Q: How does a binder cover exposed hydrophobic side chains when charged groups of both signs lie right beside them? That is the problem at this site on a type VI secretion protein from Bacillota.

The target, possibly one domain of that protein, is: MSNLEKRALRAGSFVHNNGKVLRTVNILRLKYNKLTGVQSVLEDDGIAEDEFLDSVNFLAEEGYIHLRRISNKEPAALADTDYTALEAKLTGKGIRLLAGGIEDDMIEV

The starting minibinder, 77 residues long, is: NEELRRAHRRAKQNHKDAQFAHRISGAIVPKFRRESPPGDPEADRIIATLFRTMAQYRVQIVEHKARADELQRLINQ

The two are predicted to dock like this:
């Protein structure tokens, strides 16, 4: 498989993974969802832990989800805090994306 | 006929999306029960919503599968 083909497969998986993470957090959209729970459910769906963290980081950086520390409810980032101590909730932007009010070609909803 | 093929791809994707939503909703219930206080009425309401949602997804799975199969038949003509 060529390097171009490998990149296309990884990009396609990333786009699907982003949508799956977002839709999983959306199931209980009124609450912060512990990332350990979201990761566990998606691991059963075939998303590896490192792929999950890539998608969570992207969604947080782009403002589709908000991350906070479970212990003190303070905003946090994956760069500074182990994901097992974090929870996520959809932002208004994330909700609009799922409703079709905005588009992002890096997220297959 | 490209319009027909686009509709078929959408129906197949909708079928996959409904299957995913059903599977994930079902996987959330036991984790949510373990993490909720016993007898919490808010947790009870959320779990009831998850079961209702799963029933709706079961209907959607059947409907989207049937639509995709019909479109496949039309493409094969």
């Amino acid at each position: 498989m060529s390097n171009l083909e490998k990149r296309a497969l990884r990009a396609g998986s990333f786009v699907h993974n982003n949508g799956k993470v977002l839709r999983t957090v959306n199931i209980l959209r009124l609450k912060y969802n512990k990332l350990t729970g979201v990761q566990s459910v998606l691991e059963d769906d075939g998303i590896a832990e490192d792929e999950f963290l890539d998608s969570v980081n992207f969604l947080a950086e782009e403002g589709y989800i908000h991350l906070r520390r479970i212990s003190n409810k303070e905003p946090a980032a994956l760069a500074d805090t182990d994901y097992t101590a974090l929870e996520a909730k959809l932002t208004g932007k994330g909700i609009r994306l799922l409703a079709g009010g905005i588009e992002d070609d890096m997220i297959e909803v | 006929n490209e319009e027909l093929r686009r509709a078929h791809r959408r129906a197949k994707q909708n079928h996959k999306d409904a299957q995913f939503a059903h599977r994930i909703s079902g996987a959330i219930v036991p984790k949510f029960r373990r993490e909720s206080p016993p007898g919490d009425p808010e947790a009870d309401r959320i779990i009831a919503t998850l079961f209702r949602t799963m029933a709706q997804y079961r209907v959607q799975i059947v409907e989207h599968k049937a639509r995709a199969d019909e479109l496949q038949r039309l493409i094969n003509q």

A: It has to fit the nonpolar surface while leaving those charges with partners or with water. None of these binders has been made or tested, so every structure and binding effect is a prediction. Each candidate is compared with the best design so far, called the reference.

Q: What does K31Y do, in the binder's first helix?

A: It is computed to be favorable. Binder Lys31 lies against target Val41, whereas tyrosine rests on target Gly37 and hydrogen-bonds to Thr36. Glycine has no side chain, so it plausibly leaves room for a flat ring. This candidate becomes the reference.

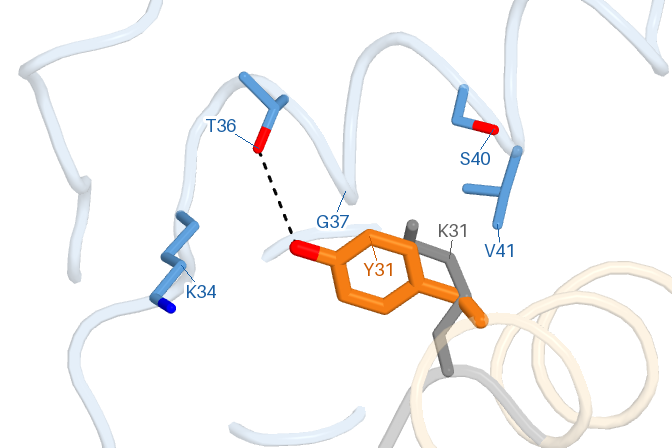
K31Y, with the old side chain gray, the new one orange, and target residues including Thr36, Gly37 and Val41 blue. Only one of the repeated predictions is pictured each time, with dashes for its possible hydrogen bonds; the text follows the consensus of the predictions, so the two can differ.

Q: And A27L, one turn back along that helix?

A: That edit is computed to be unfavorable, so alanine stays. Binder Ala27 touches target Val41, and leucine also reaches Asp44 and Asp45. Meanwhile, binder Phe20 loses target Leu42, and binder Ile46 loses target Lys31. A branched, greasy group beside acidic residues may nudge the binder out of place.

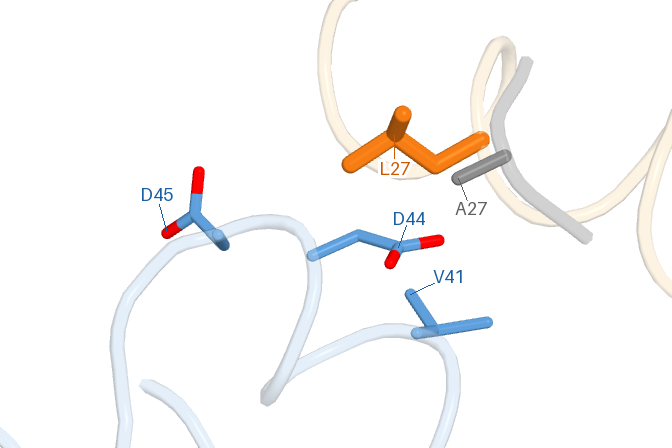
A27L beside target Val41, Asp44 and Asp45.

Q: How does F20V fare, also in the first helix?

A: Valine is computed to be strongly unfavorable and is dropped. Binder Phe20 nestles among target Lys20, Arg23, Leu42 and Asp45, where the long stems of lysine and arginine offer nonpolar surface. Valine probably cannot span that space, although this candidate has no reliable modelled complex to inspect.

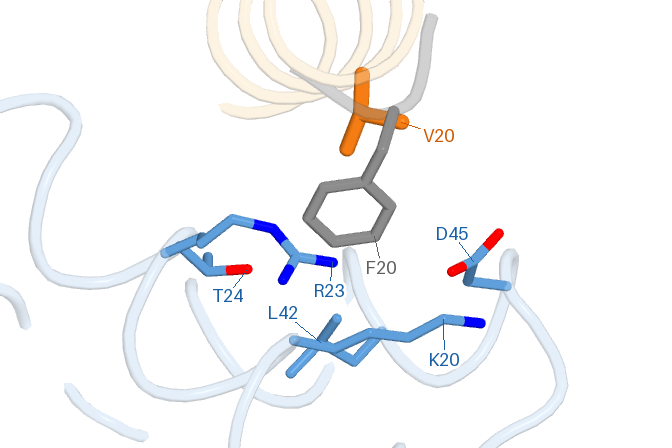
F20V among target Lys20, Arg23, Leu42 and Asp45.

Q: What about F20Y?

A: It too is computed to be strongly unfavorable, and phenylalanine remains. The binder cannot be placed with confidence, so the explanation is an inference. Tyrosine adds only a hydroxyl, which suggests that the space around target Leu42 lacks either the room or a hydrogen-bond partner for it.

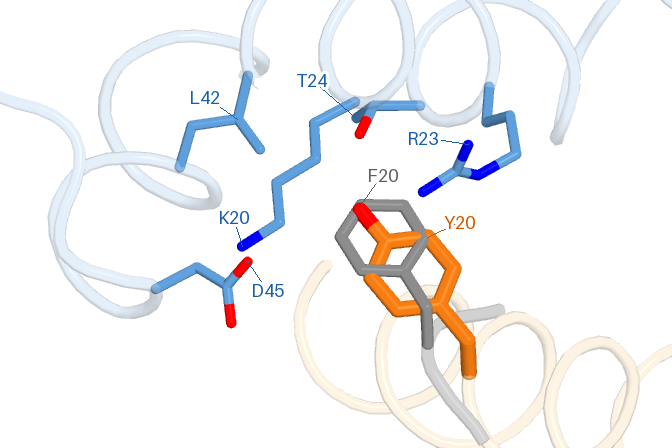
F20Y with target Lys20, Arg23, Leu42 and Asp45.

Q: Farther along the first helix, what comes of F32L?

A: The candidate is computed to be unfavorable and is set aside. Binder Phe32 leans on target Leu28, but leucine finds no lasting partner, perhaps because it is shorter. Contacts also lapse between binder Ile24 and target Asp45, and between binder Ile46 and target Lys31.

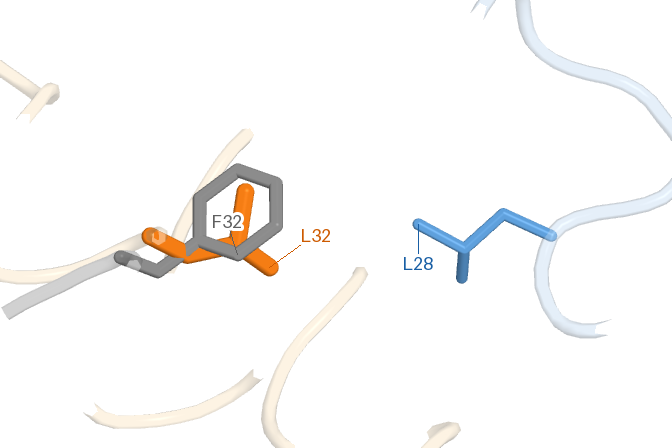
F32L near target Leu28.

Q: How does A27V compare with the reference?

A: It is computed to be strongly unfavorable, so the reference stands. Alanine fits against target Val41, while the valine candidate yields no dependable bound arrangement. Valine branches right beside the backbone and suits helices less well, and either property could matter here.

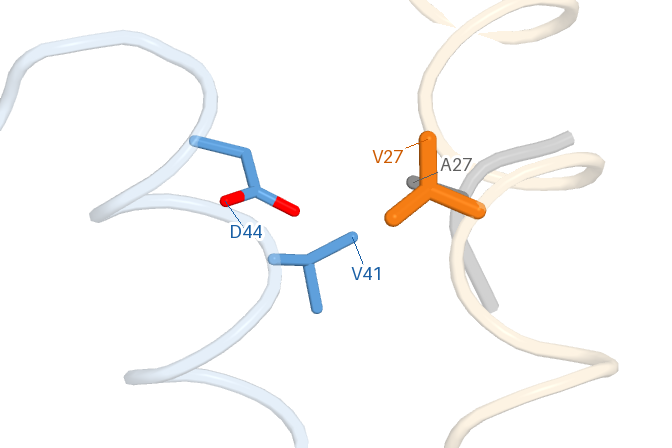
A27V next to target Val41 and Asp44.

Q: What happens with S25W/E42W, in the first and second helices?

A: Together they are computed to be strongly unfavorable, and neither is kept. In the reference, binder Ser25 just grazes target Ile27, and binder Glu42 forms a salt bridge with target Lys31. The tryptophans add much bulk and remove that charge, but without a trustworthy complex or separate edits, neither can be singled out.

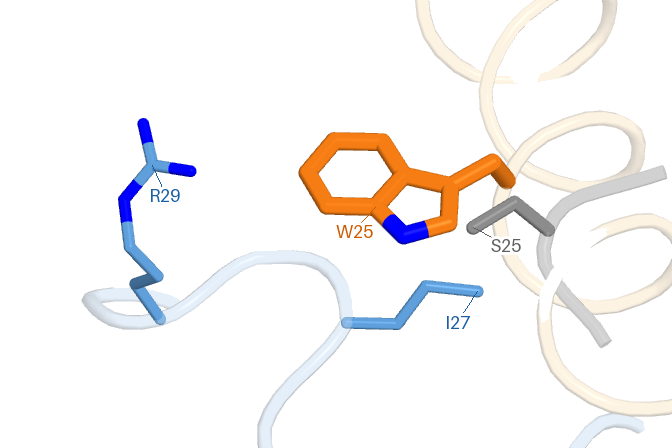
S25W with target Ile27 and Arg29.

Q: What does D17N do in the first helix?

A: This edit is computed to be strongly favorable and joins Tyr31 in the reference. Binder Asp17 makes a salt bridge with target Arg23. Asparagine still lies against that arginine and also hydrogen-bonds to the backbone of target Val109. Binder Arg10 gains a hydrogen bond to the same backbone, and binder Gln13 meets target Glu108. An amide can donate hydrogen bonds and carries no charge, so it may suit the target's acidic tail better.

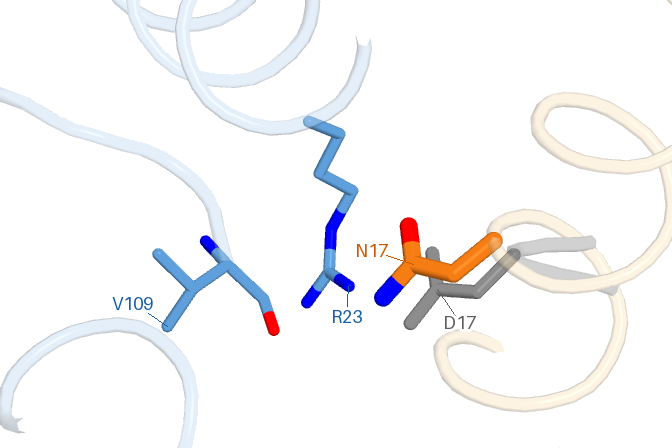
D17N with target Arg23 and Val109.

Q: And F20I/R23K, on neighboring turns of that helix?

A: The pair is computed to be strongly unfavorable and is discarded. In the reference, binder Phe20 contacts target Lys20, Arg23 and Leu42, while the binder's own Arg23 pairs with target Asp45, close to the like charge of Lys20. No credible placement emerges for the candidate. Losing the ring is a likely cause, given F20V, but the lysine's share is unknown.

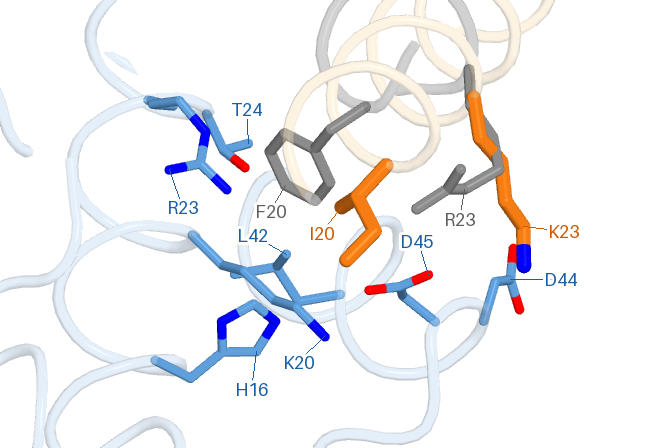
F20I/R23K amid target Lys20, Arg23, Leu42 and Asp45.

Q: What about R10L/E42P, in the first and second helices?

A: That combination is computed to be strongly unfavorable, leaving the reference unchanged. Leucine cannot replace the hydrogen bond from binder Arg10 to the backbone of target Val109, and binder Gln13 loses target Glu108. Binder position 42 now has no stable target contact with either side chain, but proline could disturb its helix. Both edits may contribute.

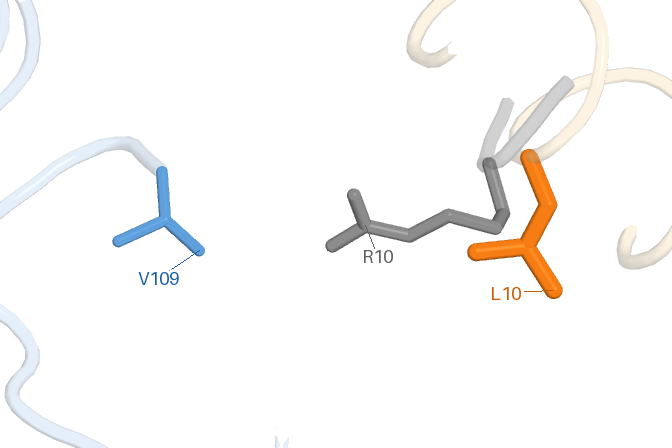
R10L near target Val109.

Q: How does A27V/E42A turn out?

A: It is computed to be strongly unfavorable and is not carried forward. Binder Val27 touches target Val41 just as alanine does, and neither glutamate nor alanine at binder position 42 holds on to the target. The contacts do not explain the loss, though the earlier result for A27V alone points toward valine.

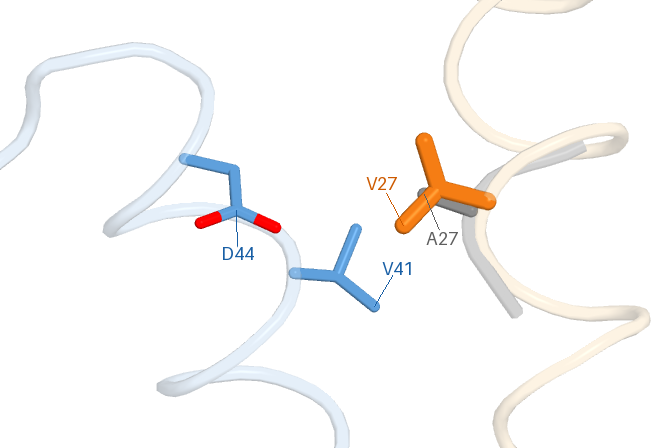
A27V alongside target Val41 and Asp44.

Q: In the second helix, what is the effect of A55D?

A: The effect is computed to be about neutral, and the reference keeps alanine. Neither side chain makes a persistent contact with the target, so the added charge probably stays in water.

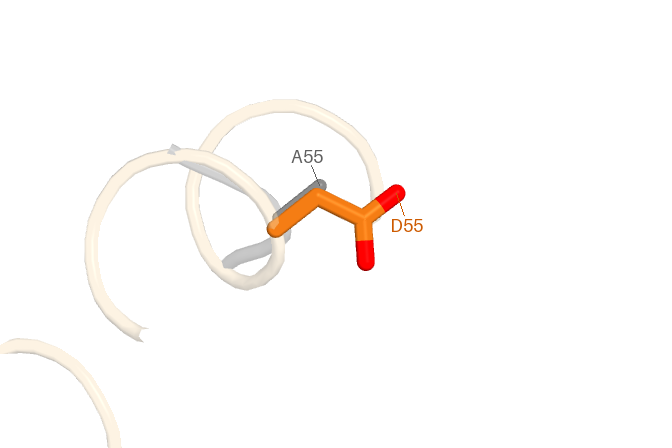
A55D, with no target residue near enough to draw.

Q: Back in the first helix, what about I24W?

A: Tryptophan there is computed to be strongly unfavorable, so isoleucine stays. Binder Ile24 fits against target Thr24, Ile27 and Asp45, in the middle of the interface. The double ring may be too large for that spot, although the modelled complex is too uncertain to show it.

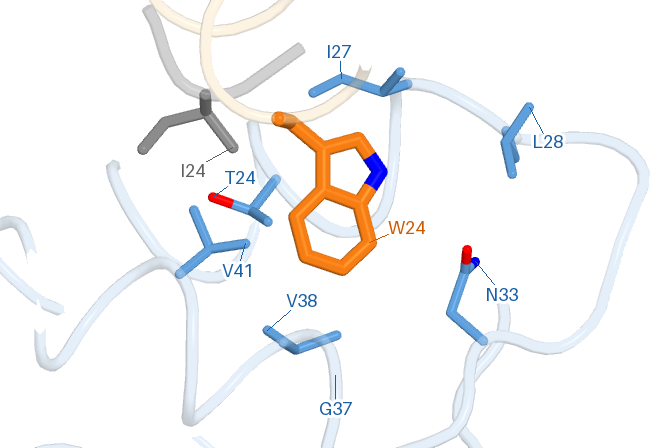
I24W with target residues including Thr24, Ile27 and Val41.

Q: What does A21D/I28W do on the same helix?

A: The pair is computed to be favorable, and both edits enter the reference. Binder Ala21 only brushes target Ile27, whereas aspartate packs against it and forms a salt bridge with target Arg23. Binder Ile28 also contacts Ile27, but tryptophan spreads across target Thr24, Ile27, Leu28, Asn33, Gly37, Val38 and Val41, and hydrogen-bonds to the backbone of Thr24.

Nearby, binder Ile24 trades target Ile27 and Asp45 for Val41, binder Arg34 hydrogen-bonds to target Ser40, and binder Tyr57 reaches target Ile27. Charge pairing and fuller packing could both help, and this comparison cannot separate them.

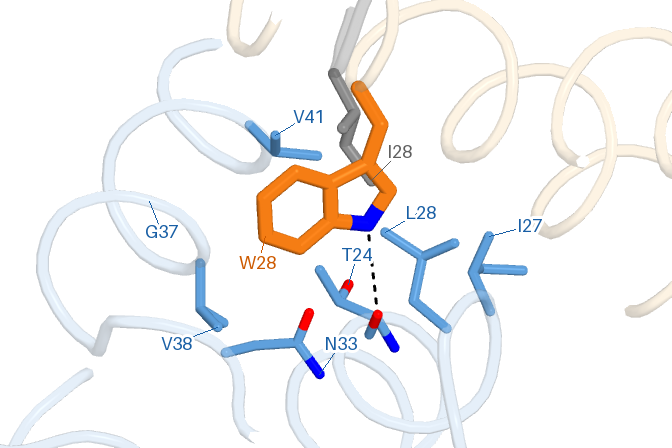
I28W among target Thr24, Ile27, Leu28, Asn33, Gly37, Val38 and Val41.

Q: From there, how does W28Y fare?

A: It is computed to make little difference, so binder Trp28 remains. Tyrosine keeps the hydrogen bond to the backbone of target Thr24 and the packing against Thr24, Ile27, Leu28 and Val41, while giving up Asn33, Gly37 and Val38. An aromatic ring with a hydrogen-bond donor seems to be enough here.

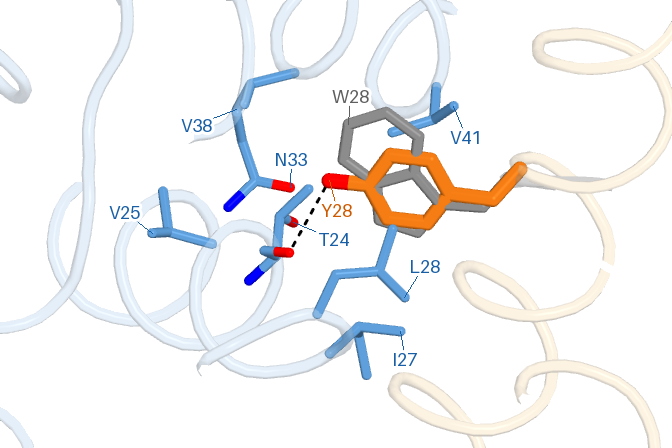
W28Y with target residues including Thr24, Ile27, Leu28 and Val41.

Q: And Y31F/I46L, in the first and second helices?

A: This candidate is computed to be roughly neutral and is not adopted. In the current reference, binder Tyr31 rests on target Gly37 without its earlier hydrogen bond. Phenylalanine covers Gly37 along with target Lys34 and Thr36, suggesting that the ring matters more than the hydroxyl. Binder Leu46 meets target Leu28 and Lys31, as isoleucine does. Among other shifts, a salt bridge forms between binder Glu35 and target Lys34, while one between binder Lys16 and target Glu108 disappears.

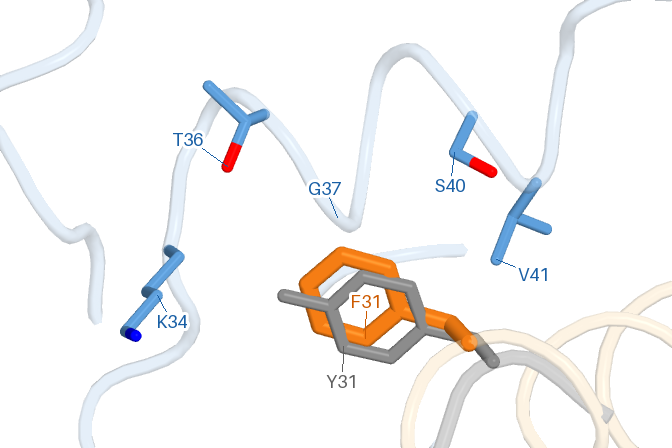
Y31F beside target Lys34, Thr36 and Gly37.

Q: What comes of A27M?

A: Methionine is computed to be about level with alanine, which is retained. It keeps the contact with target Val41 and extends to Glu43. Size alone therefore seems not to explain the leucine and valine results. A flexible, unbranched chain may fit where branched ones do not, though those edits are judged against earlier references.

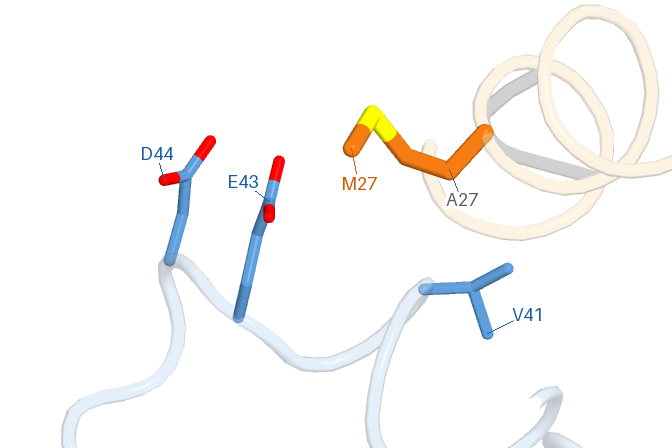
A27M near target Val41, Glu43 and Asp44.

Q: What about F20A?

A: It is computed to be strongly unfavorable, and the reference holds. Alanine keeps none of the ring's contacts with target Lys20, Arg23 and Leu42. Binder Arg10 and Gln13 also let go of the target's tail, and binder Ile24 shifts from target Val41 to Arg23 and Ile27. The ring appears to help position the whole helix.

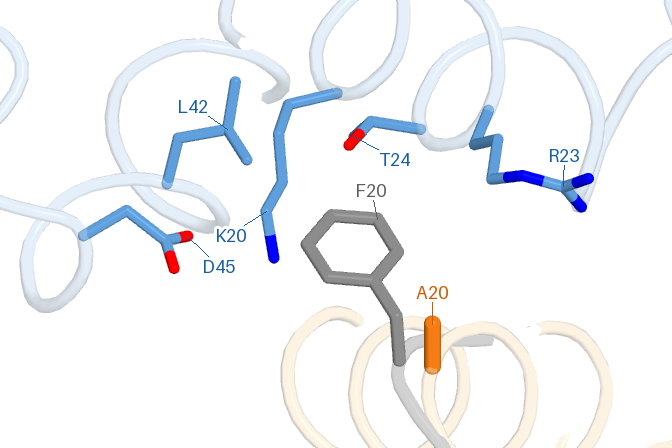
F20A among target Lys20, Arg23, Leu42 and Asp45.

Q: Which design ranks best overall?

A: The one carrying D17N/A21D/I28W/K31Y, which is computed to be strongly favorable relative to the start and has a confidently predicted interface.

Its sequence is: NEELRRAHRRAKQNHKNAQFDHRISGAWVPYFRRESPPGDPEADRIIATLFRTMAQYRVQIVEHKARADELQRLINQ

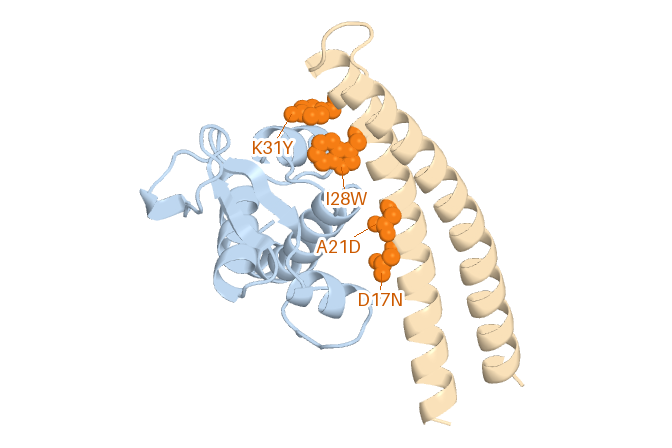
The whole final complex, with the target pale blue, the binder pale orange, and side chains that differ from the start as orange spheres.

Q: So what does this target want from a binder?

A: The predictions favor a helix with a closely fitted nonpolar face. On the binder, that means phenylalanine at 20, isoleucine at 24, unbranched alanine or methionine at 27, and aromatic rings at 31 and 32. Tryptophan or tyrosine suits position 28, at least alongside Asp21, which pairs with target Arg23. From the second helix, binder Ile46, Leu50 and Tyr57 help cover target Ile27 and Leu28.

Around that face, the predictions favor neutral asparagine over aspartate at binder position 17. The best design also has Arg10, Gln13 and Lys16 engaging the target's tail, and its own Arg23 pairing with target Asp45.

They weigh against shrinking binder Phe20 or adding a hydroxyl to it, and against tryptophan at 24, branched side chains at 27 and leucine at 32.